The target is a bacterial isoprenyl transferase, and the binder is a helical miniprotein of 69 residues.

Target sequence: MTPDPTRLPRHVAIIMDGNGRWAQRRGLPRVDGHRRGAKSVKEVVRAAREMGLRALTLYAFSSQNWDRPPEEVATLMQLLRDYVIDERAEIMENGIRLIAIGEVDRLPDFVRGPLEDLMRDSAGNHSMTLCLALSYGGRESIIAAARALCDLAVRGAMQSAELTEARFSAALQTGGLPQLDLLIRTSGEERLSNFLLWEAAYAELYFTDTFWPDFGREQLQQALESFDSRERRFGLTREQIRSAG

Starting design: EMTRAEIIDRRFEQAEIMYFYIKERNGGVSDEAQELYDEFSKLYDQGDDADIDEFNEVYRRFDELVIKQ

The structures and binding outcomes here are all predictions, with no measurements behind them.

The starting design lays its first helix across a largely helical patch of the target. Binder I17 sits in the middle, against target W66, V73, A74, P108 and F110. Binder M18 and Y21, together with V66 from the third helix, also meet F110, and polar residues line the edges. Each variant is made from the best design so far, called the parent sequence, and is compared with it.

Problem: Binder Q14 hydrogen-bonds to the backbone of target D105 and R106, E16 rests on target P70, and I22 has no steady contact. Would the Q14→W + E16→Q + I22→L variant be predicted to bind less well than the parent sequence?

Solution: Yes, far less well, and it has no reliable placement on the target. Tryptophan may be too bulky to take over glutamine's backbone bonding, but the three substitutions cannot be judged separately here.

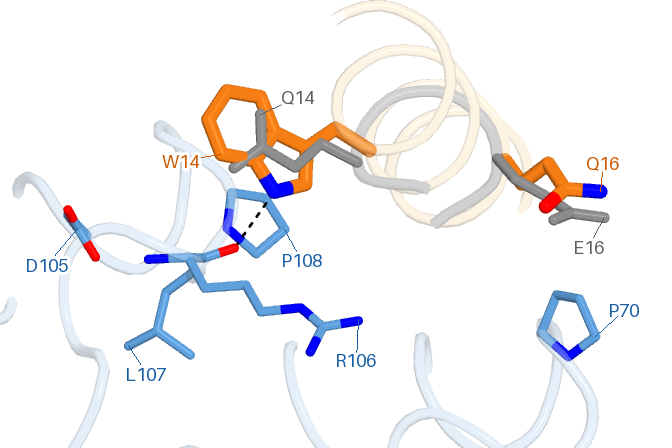
Q14→W and E16→Q are shown near target P70, D105 and R106, with old side chains gray, new ones orange and target residues blue. In every panel, a dashed line is a polar contact in that particular model; the text goes by what most predictions agree on, which may be fewer bonds.

Problem: Binder Y21 lies against target Q78 and F110, E24 forms a salt bridge with target R35, and V66 touches target F110. How does Y21→F + E24→L + V66→Y change predicted affinity?

Solution: It probably lowers it, and the model finds no convincing pose. Losing a hydroxyl, losing a salt bridge or crowding F110 could each contribute.

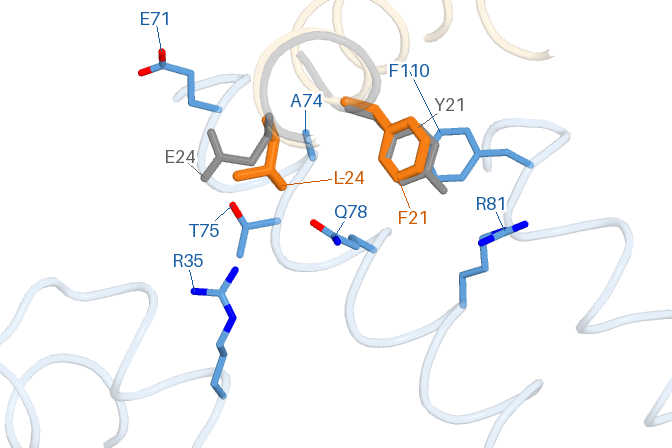
Y21→F and E24→L are shown with target R35, Q78 and F110.

Problem: Binder E24 pairs with target R35. What is the predicted binding outcome of E24→M alone?

Solution: A reduction, with the binder's position left uncertain. Methionine cannot form the salt bridge, and in this sequence nothing appears to make up for it.

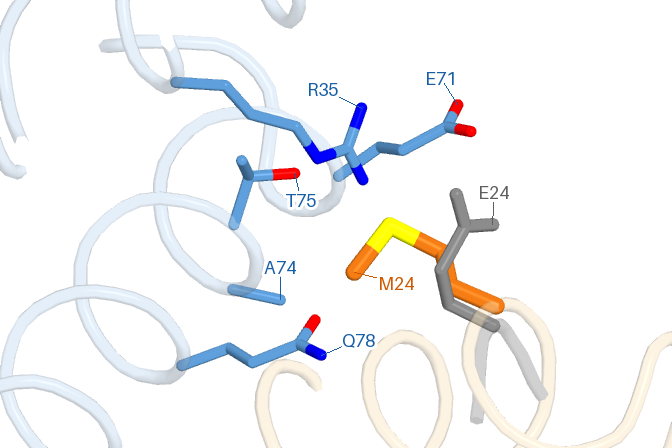
E24→M is shown with target R35, A74 and T75.

Problem: Binder D48 sits in a loop and has no steady contact with the target. What does D48→L do to the computed affinity?

Solution: Nothing meaningful. Leucine makes no steady contact either, which probably explains the indifference. The starting design remains the parent sequence.

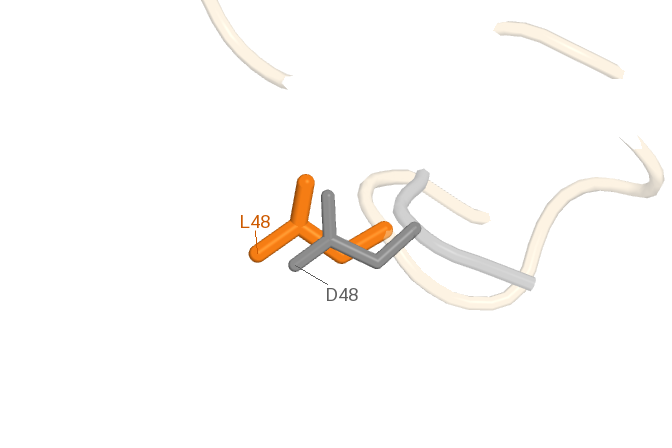
D48→L is shown with no target residue near enough to draw.

Problem: Binder E16 rests on target P70, E24 pairs with target R35, and R25 has no lasting contact. What is E16→Q + E24→M + R25→K likely to do to binding in the model?

Solution: Likely enhance it, and this variant becomes the parent sequence. Q16 stays on P70, M24 settles against target A74 and T75, and K25 lies near the like-charged target R81. Methionine's flexible, nonpolar chain plausibly suits the methyl groups of A74 and T75. Yet E24→M alone did worse, so the gain seems to depend on one or both of its companions.

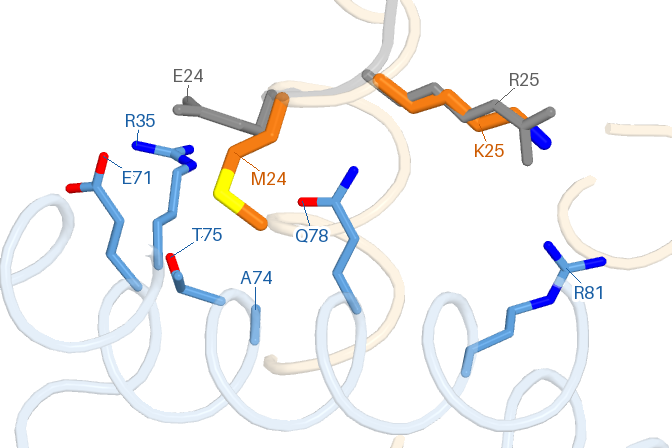
E24→M and R25→K are shown with target R35, A74, T75 and R81.

Problem: Binder E13 touches target W66 and forms a salt bridge with R106, while Q14 bonds to the R106 backbone. Binder I17 now nestles among target W66, V73, A74, M77, P108 and F110. Would the E13→L + Q14→Y + I17→V variant be expected to bind less well than the parent sequence?

Solution: Yes, by a wide margin, and no trustworthy pose emerges. Polar anchors are replaced while the central side chain shrinks, and any of these changes could be responsible.

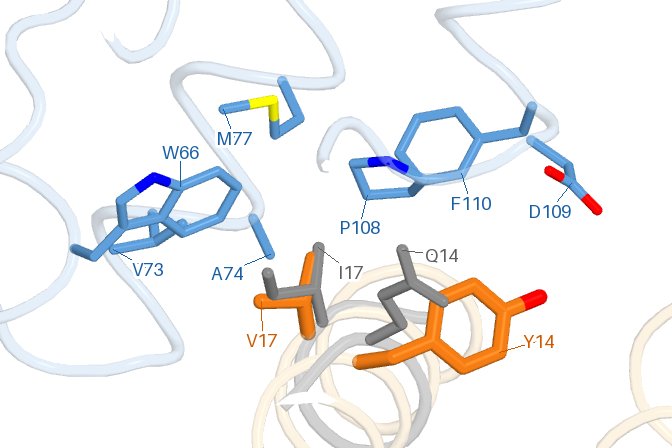
I17→V and Q14→Y are shown with target W66, V73, A74, P108 and F110.

Problem: Binder D63, in the third helix, lies close to target D109, which is also negative. How does D63→I change predicted affinity?

Solution: It probably lowers it sharply, leaving no well-defined complex. Removing a repulsion sounds helpful, but a branched, nonpolar side chain may suit this polar edge poorly.

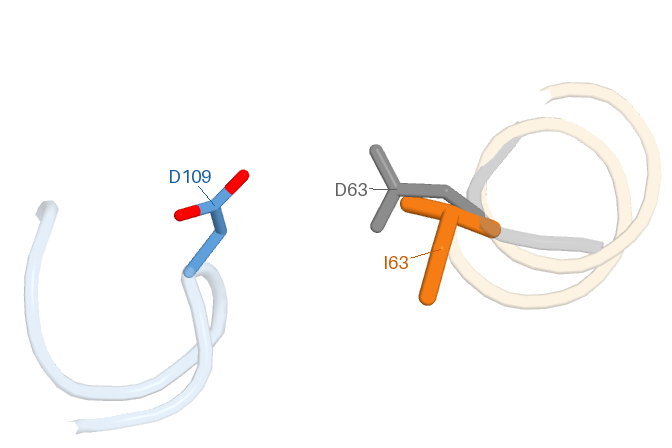
D63→I is shown beside target D109.

Problem: Binder Y21 leans on target Q78 and F110. What is the modelled binding outcome of Y21→V?

Solution: A large reduction, with no dependable pose. Valine probably cannot span the distance that the aromatic ring covers between these target side chains.

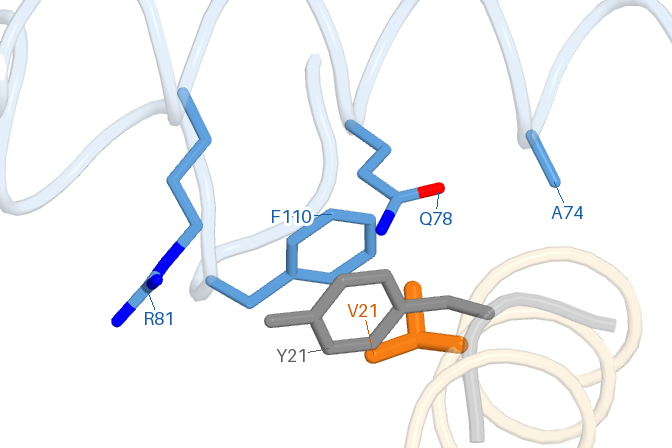
Y21→V is shown with target Q78, R81 and F110.

Problem: Binder D63 still faces target D109. What does D63→N do to the predicted affinity?

Solution: It lowers it greatly, and the binder cannot be placed with confidence. Asparagine keeps aspartate's size and much of its polarity, so isoleucine's shape and greasiness cannot be the whole story at this position. The negative charge itself seems to matter, perhaps within the binder, though the target contacts do not explain why.

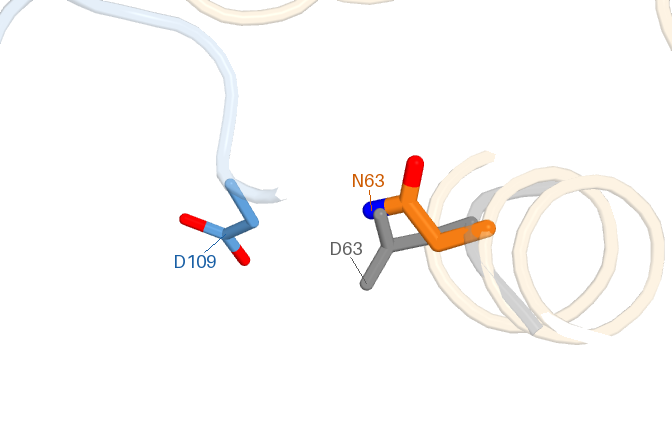
D63→N is shown beside target D109.

Problem: Binder I17 occupies the nonpolar patch formed by target W66, V73, A74, M77, P108 and F110. What is I17→Q likely to do to computed binding?

Solution: Likely little to its strength, but the binder adopts a different pose. Q17 touches target S169, A170 and G175 and hydrogen-bonds to the backbone of G175 and L177. The similar outcome therefore does not show that the original patch accepts glutamine, whose amide may prefer backbone partners elsewhere. The parent sequence keeps I17.

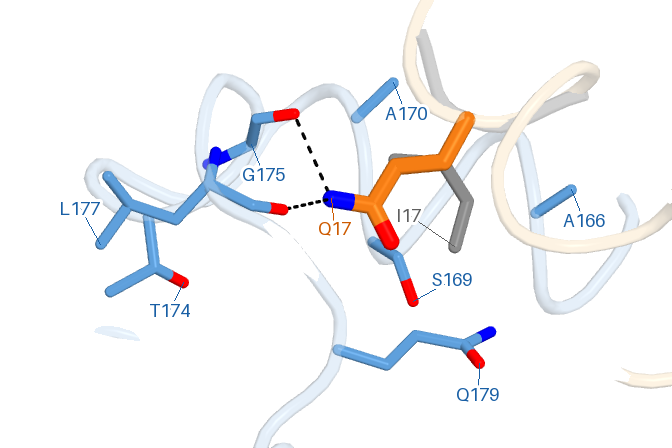
I17→Q is shown with target S169, A170, G175 and L177.

Problem: Binder E13 touches target W66 and pairs with target R106. Would the E13→R variant be predicted to bind less well than the parent sequence?

Solution: No, it would bind far better, and it becomes the parent sequence. R13 gives up the salt bridge, hydrogen-bonds to the backbone of target W66, D67 and R68, and lies against P70. Arginine's long reach and hydrogen-bond donors probably suit the backbone carbonyls where this target helix ends. The fit shifts elsewhere too: binder I67 now meets target D109, while I17 loses touch with M77, P108 and F110.

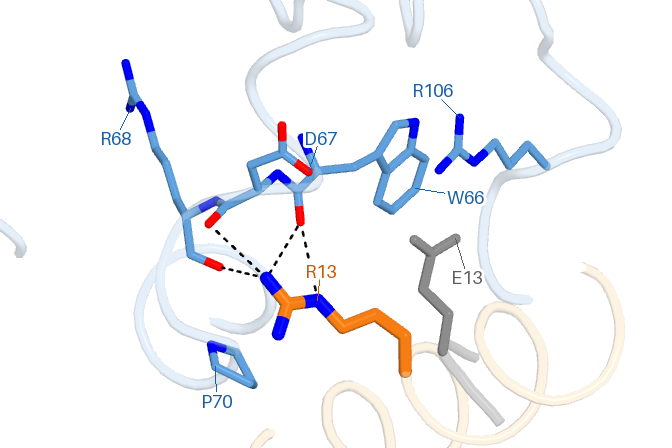
E13→R is shown with target W66, D67, R68, P70 and R106.

Problem: Binder R10 lies against target R106, and D63 against target D109, both like-charged pairs. Binder F20 covers target P70 and E71. How does R10→H + F20→M + D63→E change the expected affinity?

Solution: It probably lowers it a great deal, and no credible pose remains. The loss could come from shortening R10, removing the ring from P70 or lengthening D63, and this variant cannot tell them apart.

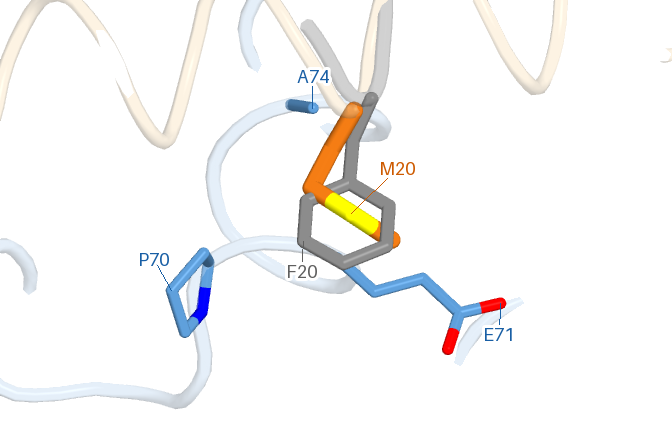
F20→M is shown with target P70, E71 and A74.

Problem: Binder Q14 hydrogen-bonds to the backbone of target R106. What is the predicted binding outcome of Q14→W alone?

Solution: A large reduction, without a settled pose. Tryptophan is enough to do the damage in this parent sequence, probably because its rigid ring cannot reproduce the slim amide's bond to the loop. Both earlier variants with an aromatic residue here fit that reading.

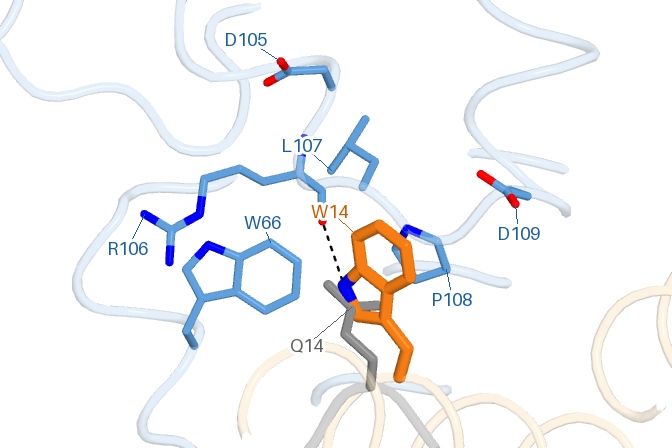
Q14→W is shown with target D105, R106 and P108.

Problem: Binder R10 rests against target R106 despite their shared charge. What does R10→K do to the modelled affinity?

Solution: It lowers it. K10 remains near R106 but no longer packs against it. The flat ends of two arginines can stack, so lysine may keep the repulsion while losing the contact that offsets it.

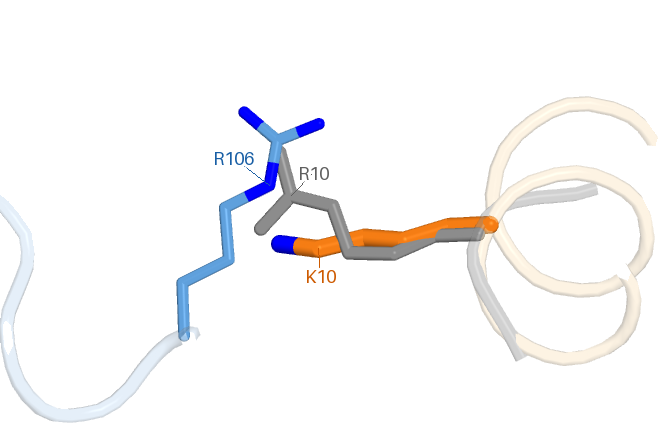
R10→K is shown beside target R106.

Problem: Binder A50 lies in a loop with no steady target contact. What is A50→V likely to do to predicted binding?

Solution: Likely enhance it, and the substitution is kept. V50 has no steady contact either, so the interface does not explain the gain. An effect on the binder's own fold is possible.

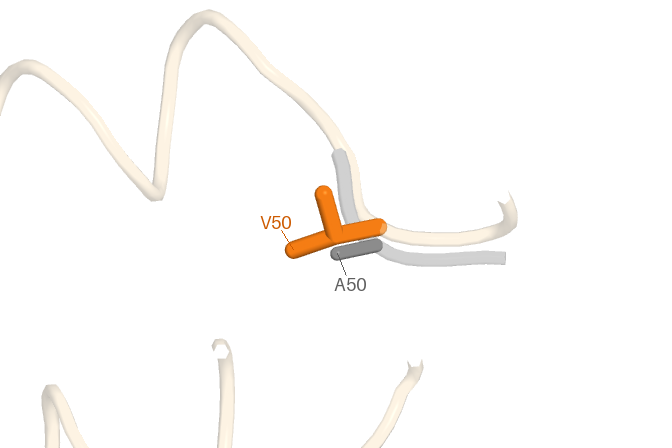
A50→V is shown with no target residue within drawing range.

The best design overall carries E13→R + E16→Q + E24→M + R25→K + A50→V. It is predicted to bind far better than the starting design, with a confidently modelled interface.

Final sequence: EMTRAEIIDRRFRQAQIMYFYIKMKNGGVSDEAQELYDEFSKLYDQGDDVDIDEFNEVYRRFDELVIKQ

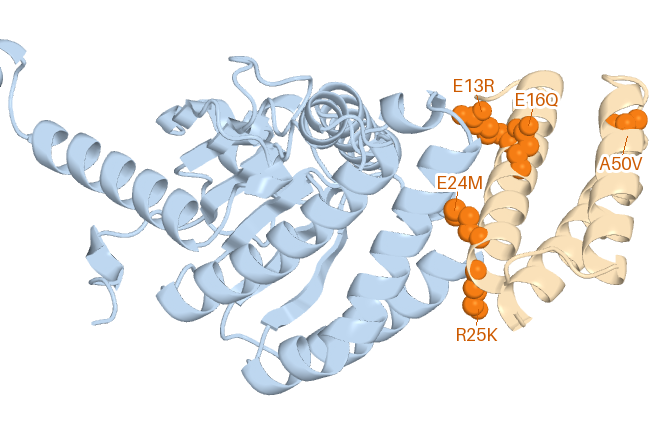
The final complex is shown with the target pale blue, the binder pale orange and the side chains that differ from the start as orange spheres.

The predictions favor a binder with a nonpolar center and well-matched polar edges. In the center, binder I17 meets target W66, P70, V73 and A74, while F20 covers P70 and E71. The large ring of binder Y21 reaches target Q78, R81 and F110, with binder M18 and V66 also on F110. At the edge, the predictions favor arginine at binder position 13 for the backbone of target W66 and R68, glutamine at 14 for the R106 backbone, and arginine at 10 to lie against R106. Methionine at 24, on target A74, is favored only as tested with Q16 and K25, and valine at 50 helps for reasons the contacts leave open.

The predictions argue against a bulky aromatic at binder position 14, a small side chain at 21, and glutamine at 17, which changes the pose. They also caution against treating like charges as automatic flaws: aspartate at 63, beside target D109, fares better than either neutral replacement tried.